Interviewer: What is the target, and where does the binder sit?

Designer: It is aspartate 1-decarboxylase 2 from Phyllobacteriaceae. The binder, a nanobody, sits across strands, neighboring loops and a short helical stretch. All structures and outcomes here are computed, and none is confirmed by experiment.

Interviewer: The target sequence is: MRKIVAGKLHGIHVTEANLDYHGSITLDPDHCEEAGILPMEFVEIWNKNSGARISTYVILGERGSRCCILNGAAARTCQPGDQIIVCNSIYLDEAHITSLKPRIVTFDQDNNILDRLSYSVDLDPDGRYCFSILDEADEALAIPALVSGA

The starting nanobody is: EVQLLESGGGEVQPGGSLRLSCAASGFALRKFTMSWYRQAPGKQREWVSTIGRRGITSYAESVKGRFTISRDNAKNTLYLQMSSLRAEDTAVYYCATDDLLSDSSSGGDYMDYWGQGTLVTVKP

The predicted pose of the binder on its target:
């Protein structure tokens, strides 16, 4: 079993930091659903502004609020306006790494979604891993192009 | 080696227009979210505009309706068309991008790559 990235909110902006609350990160359910992040799941949080790295669990905020709230001890490492990466993981048999397709979501300054991407790990004919980052258009075109070019 | 080079800054009268360019090298600009930031003297760097890989654009409220972000993928160049310029738009303008595979390992810098900046001065 290997620990593999499963979903990622890349460049989401901290909207609040609440030191006097129990330790957690509060996220918009819409954002969680886009990246496949579950409530109560532990996530890695990497602060792009400060360099801090922490782990905490997810609770759900108001749907559509675009919230990203650091609570408790996590609030000491993040300030409103900081850009962070929120990444969950899955323990996976390495035989399944080519089927996982982790989802990555990127954000503007107001936490509106800009791009929906995926990581793709594939095997070449020699059995070596190939890595790419695909967007929705790449995935749509790649499936028809592979069928027609094969 | 990713490199970003801004140009097109200069002095302009209030109400005037400028077009900033950001030439990218070492990567295909179309594959990245690209942003403009600016920093006035004595102020914190502030976000101006962002364009996603599929061309979805977003703007700071202070520039909405006056600035237009765009890019030319064939020239690997990002643009910021600025119009109706005001004194408060005086700043050094930076283009920036984020590498989806890296984290903020350098600490204290929220974008992975920044240009050196180009100065825009709006005369009083």
């Amino acid at each position: 079993m290997r620990k593999i990235v499963a979903g990622k909110l890349h460049g989401i902006h901290v909207t609040e930091a609440n030191l006097d609350y129990h330790g957690s990160i509060t996220l918009d359910p819409d954002h969680c659903e886009e990246a496949g992040i579950l409530p109560m799941e532990f996530v890695e949080i990497w602060n792009k502004n400060s360099g801090a790295r922490i782990s905490t669990y997810v609770i759900l905020g108001e749907r559509g609020s675009r919230c990203c709230i650091l609570n408790g001890a996590a609030a000491r490492t993040c300030q409103p306006g900081d850009q962070i990466i929120v990444c969950n993981s899955i323990y996976l048999d390495e035989a399944h790494i080519t089927s996982l397709k982790p989802r990555i979501v990127t954000f503007d300054q107001d936490n509106n979604i800009l791009d929906r991407l995926s990581y793709s790990v594939d095997l070449d004919p020699d059995g070596r891993y190939c890595f790419s980052i695909l967007d929705e258009a790449d995935e749509a075109l790649a499936i028809p192009a592979l069928v027609s070019g094969a | 080696e990713v490199q970003l080079l801004e140009s097109g800054g200069g002095e302009v009268q209030p109400g005037g227009s400028l077009r900033l360019s950001c030439a990218a090298s070492g990567f295909a600009l179309r594959k990245f979210t690209m942003s403009w930031y600016r920093q006035a003297p004595g102020k914190q760097r502030e976000w101006v505009s962002t364009i996603g890989r599929r061309g979805i654009t977003s703007y700071a409220e202070s520039v909405k309706g006056r600035f237009t972000i765009s890019r030319d993928n064939a020239k690997n160049t990002l643009y910021l068309q600025m119009s109706s310029l005001r004194a408060e738009d005086t700043a050094v303008y930076y283009c920036a991008t984020d590498d989806l595979l890296s984290d903020s390992s350098s600490g204290g810098d929220y974008m992975d790559y920044w240009g050196q900046g180009t100065l825009v001065t709006v005369k009083p």

Numbering runs sequentially along each chain, with no antibody scheme. What do D103N and S104Q do in the binder's CDR3 loop?

Designer: Asp103 forms a salt bridge with target Arg53, and Ser104 rests against target Lys48. The result is a predicted loss, with no reliable placement of the binder. Removing the charge may weaken the pairing with the arginine, though neither replacement is isolated. The start remains the current lead.

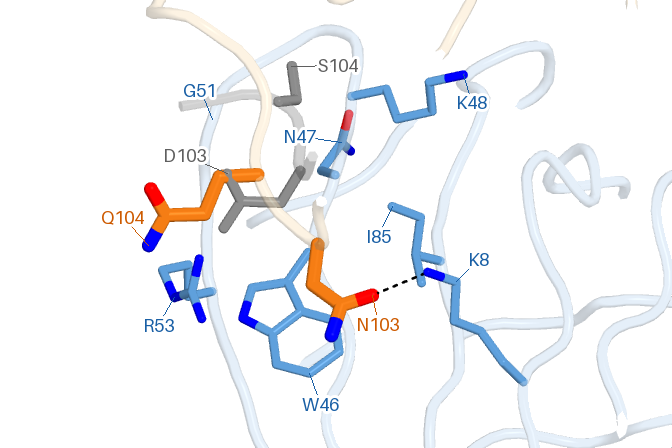
D103N and S104Q near target Trp46, Lys48 and Arg53, with old side chains gray, new ones orange and target residues blue. Each close-up shows one of several predicted models, with close polar atoms joined by dashes; the text counts only contacts that most of the models share.

Interviewer: What about I56R in CDR2, with S104T and Y110G in CDR3?

Designer: Ile56 lies against target Leu114, Ser104 against target Lys48, and Tyr110 against target Lys48 and Asn49. This brings a predicted gain, and all three carry forward into the current lead. Arg56 keeps the Leu114 contact and hydrogen-bonds to the backbone of target Ile113, despite the like charge of target Arg116 nearby. Thr104 grazes target Gly51, while Gly110 retains a backbone bond to Lys48. Binder Arg54 and Ser105 pick up hydrogen bonds to target Asp115 and Lys48 respectively, as binder Thr33 loses its bond to Asp115. The new bonds may outweigh what is given up.

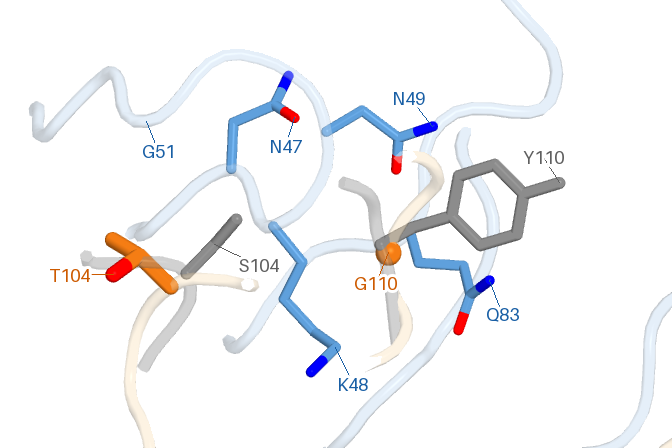
Y110G and S104T beside target Lys48, Asn49 and Gly51.

Interviewer: How do S58R and G110D fare?

Designer: Ser58 in CDR2 hydrogen-bonds to target Asp108, and the Gly110 backbone bonds to target Lys48. A large predicted loss follows, leaving the pose uncertain. Although both new charges look complementary, the bigger side chains may not suit the local geometry.

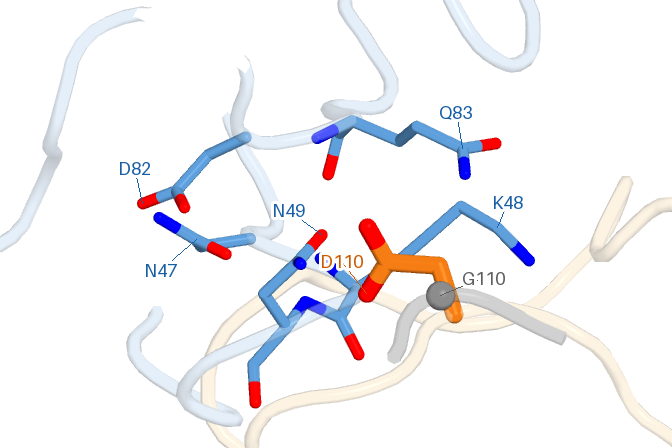
G110D laid onto the earlier design's pose, near target Lys48 and Asn49.

Interviewer: And D103I with S105F?

Designer: In CDR3, Asp103 touches target Trp46 and pairs with target Arg53, while Ser105 bonds to the backbone of target Lys48. The predicted loss is large, and no dependable complex emerges. Hydrophobic side chains cannot supply those polar interactions, which is a plausible cause.

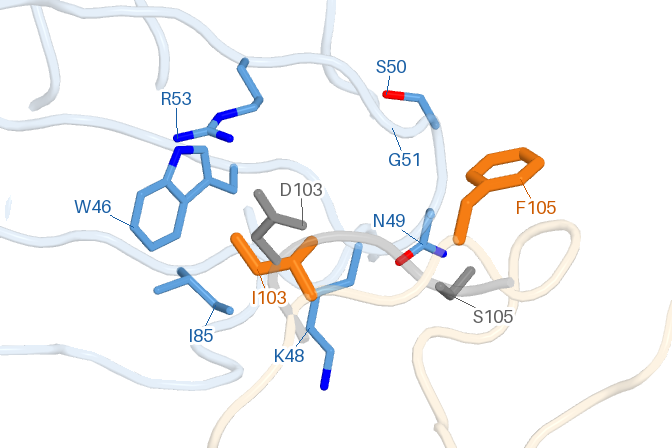
S105F and D103I near target Trp46, Lys48 and Arg53.

Interviewer: What happens with R56L and S102T?

Designer: Arg56 engages target Ile113 and Leu114, while Ser102 in CDR3 only brushes target His10 and Ile85. This design shows a predicted loss. Leu56 still meets Leu114 but lacks the hydrogen bond, and Thr102 stays marginal, now also grazing target Lys48. That suggests arginine offers more than packing here.

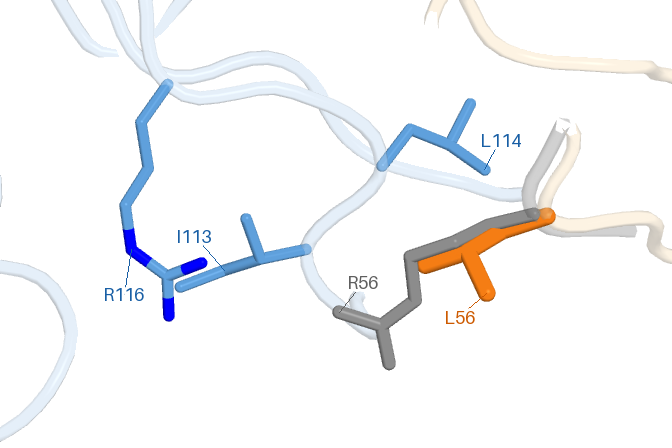
R56L beside target Ile113, Leu114 and Arg116.

Interviewer: What comes of R54D and S105D?

Designer: Arg54 in CDR2 has a backbone bond to target Asp115 and a salt bridge to target Glu136, and Ser105 bonds to the target backbone at Lys48. There is a large predicted loss, without a trustworthy pose. Asp54 would face an acidic stretch of the target, so repulsion may contribute.

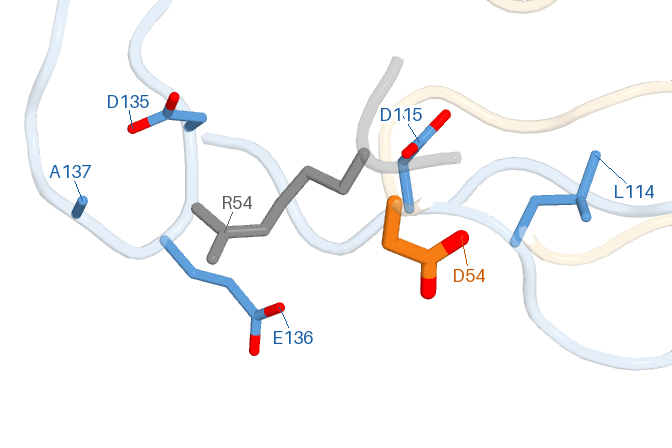
R54D near target Asp115, Asp135 and Glu136.

Interviewer: How about R53A, L100Y and D103Q together?

Designer: The binder's own Arg53, in CDR2, lies against target Asp115 and Leu117. Leu100 in CDR3 contacts target His10 and Ile133, with backbone bonds to target Lys8 and Tyr119. Asp103 pairs with the target's Arg53. The combination gives a predicted loss, and the binder shifts.

Ala53 keeps only a backbone bond to Asp115. Tyr100 retains its backbone bonds but now meets target Thr106, Leu117 and Leu141, and Gln103 trades the salt bridge for a hydrogen bond. Binder Lys31 gains salt bridges to target Asp135 and Glu139, while binder Ser58 and Ser105 lose hydrogen bonds. The new contacts apparently fail to compensate.

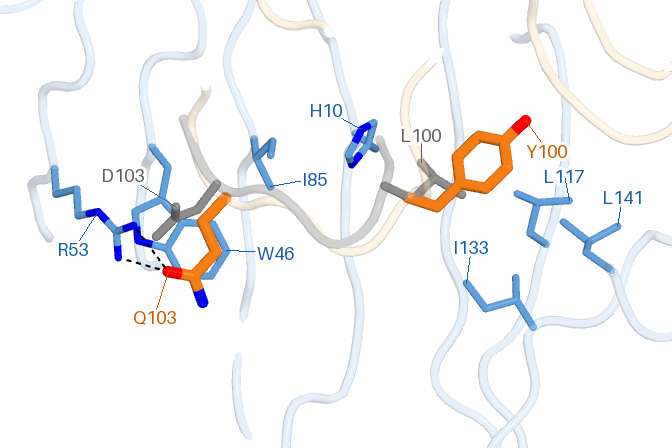
L100Y and D103Q among target His10, Trp46, Arg53 and Leu117.

Interviewer: Where do R56F and D112E land?

Designer: Arg56 bonds to target Ile113, and Asp112 in CDR3 forms a salt bridge with target Lys48. They produce a large predicted loss, with the binder's position unresolved. Phenylalanine cannot make arginine's hydrogen bond, and glutamate's extra length may misplace its charge.

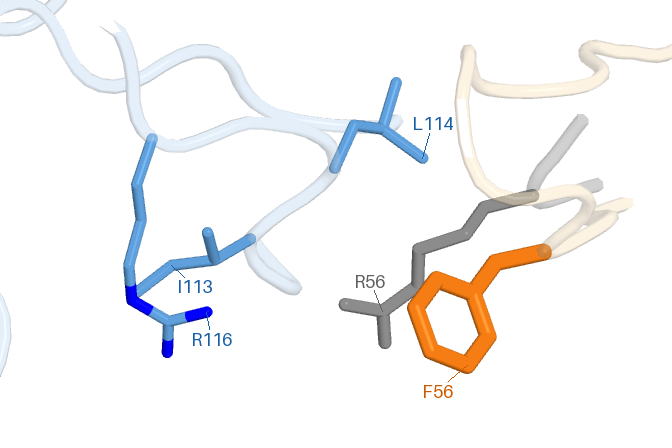
R56F next to target Ile113, Leu114 and Arg116.

Interviewer: And D98T with T104G, both in CDR3?

Designer: Asp98 hydrogen-bonds to target His10 and pairs with target Lys48, whereas Thr104 hardly reaches target Gly51. The outcome is a large predicted loss with no credible pose. I suspect the replacement of Asp98, since neutral threonine cannot keep its salt bridge.

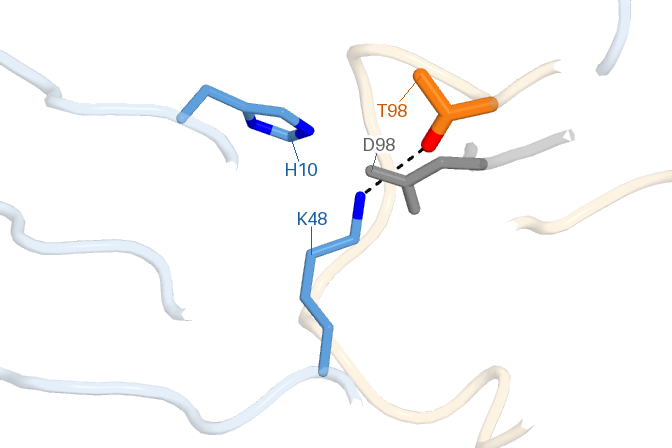
D98T beside target His10 and Lys48.

Interviewer: What do T50N, R56H and L101G do?

Designer: Thr50 in CDR2 skims target Leu114, and Arg56 bonds to target Ile113. Leu101 in CDR3 nestles against target Tyr119, Phe131 and Ile133. A large predicted loss results, and the new contacts cannot be read reliably. Glycine probably leaves that hydrophobic patch uncovered, and histidine may fall short of Ile113.

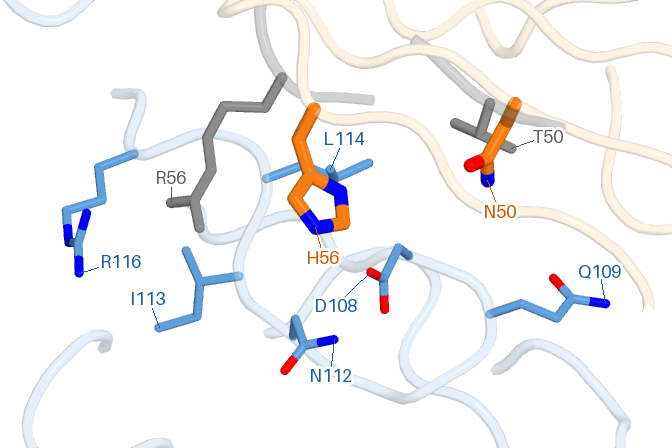
R56H and T50N near target Asp108, Ile113 and Leu114.

Interviewer: What about the consecutive replacements L101Y, S102R and D103Y?

Designer: Leu101 covers that same patch, Ser102 lightly touches target His10 and Ile85, and Asp103 pairs with target Arg53. Here the predicted loss is large, and no pose is convincing. The bulkier residues may crowd the loop while also removing its salt bridge to that arginine.

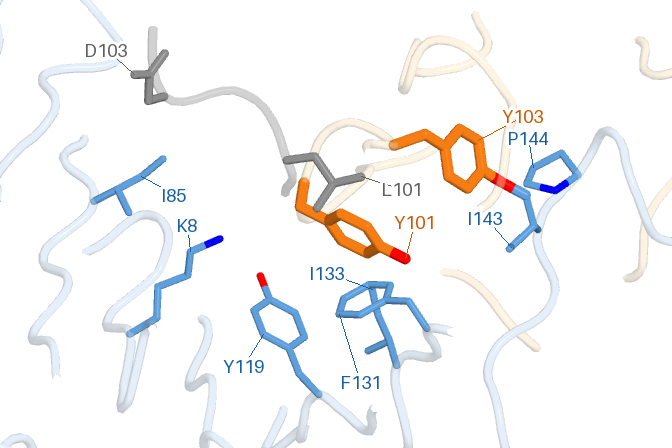
L101Y and D103Y near target Ile85, Tyr119, Phe131 and Ile133.

Interviewer: How does R54W with D103M compare?

Designer: Arg54 and Asp103 form salt bridges with target Glu136 and Arg53 respectively. Against the current lead it is a large predicted loss, with no settled arrangement. Losing Asp103 is a recurring suspect, though tryptophan's rigid bulk could also matter.

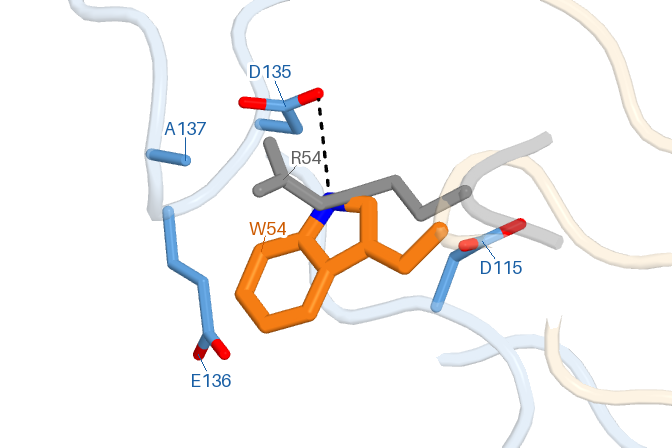
R54W beside target Asp135, Glu136 and Ala137.

Interviewer: And G52N, L100E and D109R?

Designer: Gly52 in CDR2 grazes target Asp115, and Asp109 in CDR3 grazes target Asn49 and Gln83. Leu100 sits against target His10 and Ile133. The design suffers a large predicted loss and cannot be placed with confidence. Putting glutamate's charge into largely hydrophobic surroundings is probably costly, but the other replacements may share the blame.

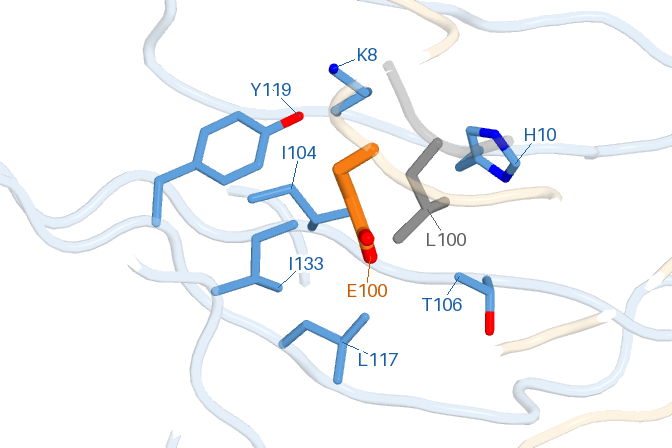
L100E among target Lys8, His10, Ile104 and Ile133.

Interviewer: What follows from D98T, S102Y and D103N?

Designer: Asp98 pairs with target Lys48 and Asp103 with target Arg53, while Ser102 just reaches target His10 and Ile85. The predicted loss is large, and the pose is in doubt. Neutralizing both aspartates likely spoils the loop's match to this basic area.

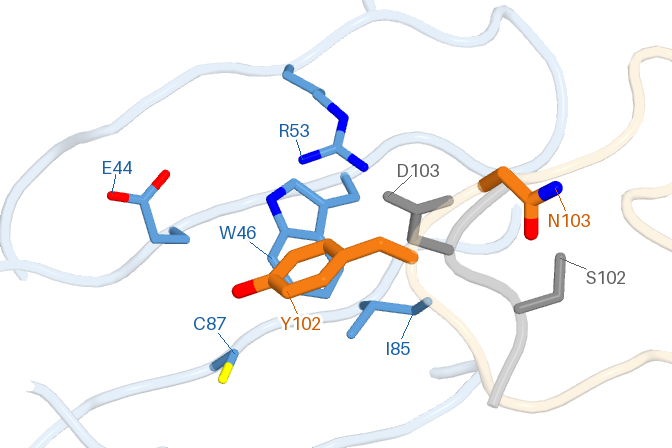
S102Y and D103N laid onto the earlier design's pose, near target Trp46, Arg53 and Ile85.

Interviewer: How do D99N and D112E turn out?

Designer: In CDR3, Asp99 has only a glancing contact with target His10, and Asp112 pairs with target Lys48. These conservative replacements give a large predicted loss and no reliable structure. Altered reach toward Lys48 may matter, but the contacts do not explain the size of the effect.

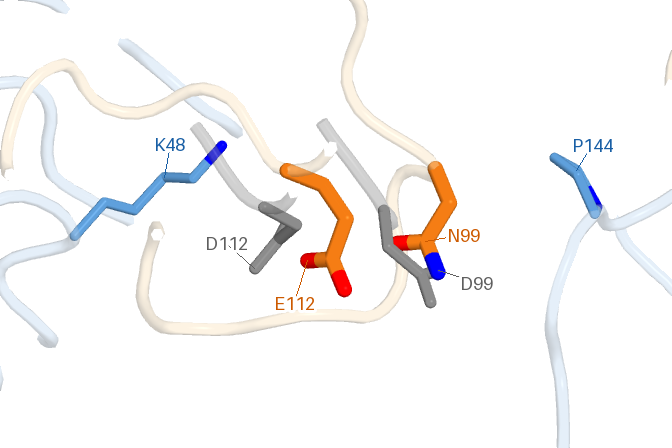
D99N and D112E with target Lys48 and Pro144.

Interviewer: What about R54M with T104G?

Designer: Arg54 bonds through its backbone to target Asp115 and pairs with target Glu136, while Thr104 skims target Gly51. This is a large predicted gain, and both replacements join the current lead. Met54 keeps the backbone bond and lies against target Asp135 and Ala137, and Gly104 brushes target Lys48. Binder Leu100 and Ser105 lose their hydrogen bonds to target Tyr119 and Lys48 respectively. Flexible, neutral methionine may fit where aspartate or tryptophan would not, and glycine may relax the loop, but their contributions cannot be separated.

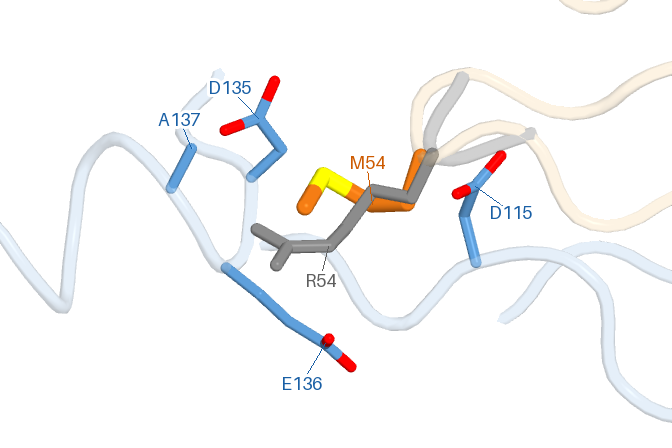
R54M beside target Asp115, Asp135, Glu136 and Ala137.

Interviewer: Which design comes out best overall?

Designer: That one, a large predicted gain over the start, carrying R54M, I56R, S104G and Y110G. Its modelled interface is confident, and its sequence is: EVQLLESGGGEVQPGGSLRLSCAASGFALRKFTMSWYRQAPGKQREWVSTIGRMGRTSYAESVKGRFTISRDNAKNTLYLQMSSLRAEDTAVYYCATDDLLSDGSSGGDGMDYWGQGTLVTVKP

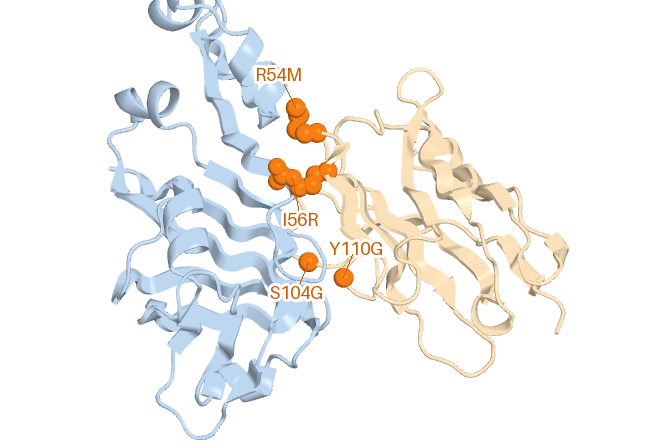
The whole final complex, target pale blue and binder pale orange, with side chains that differ from the start as orange spheres.

Interviewer: So what does this target want from a binder?

Designer: The predictions favor a CDR3 with short acidic side chains flanking leucines. Binder Asp98 meets target His10 and Lys48, and binder Asp103 meets target Trp46 and Arg53. Between them, Leu100 and Leu101 cover the target's Ile104, Tyr119, Phe131 and Ile133. Glycine suffices at binder positions 104 and 110.

In CDR2, they favor backbone bonds from Arg53 and Met54 to target Asp115, a long hydrogen-bond donor at 56 reaching target Ile113, and a small hydroxyl at 58 for target Asp108. Around these, binder Arg30 and Lys31 pair with target Asp135 and Asp138, and framework Trp47 rests on target Gln109.

They disfavor neutralizing the binder's aspartates at 98 and 103, replacing the leucines between them, or putting an acid or a bulky ring at 54. Because the replacements come in combinations, each preference remains an inference.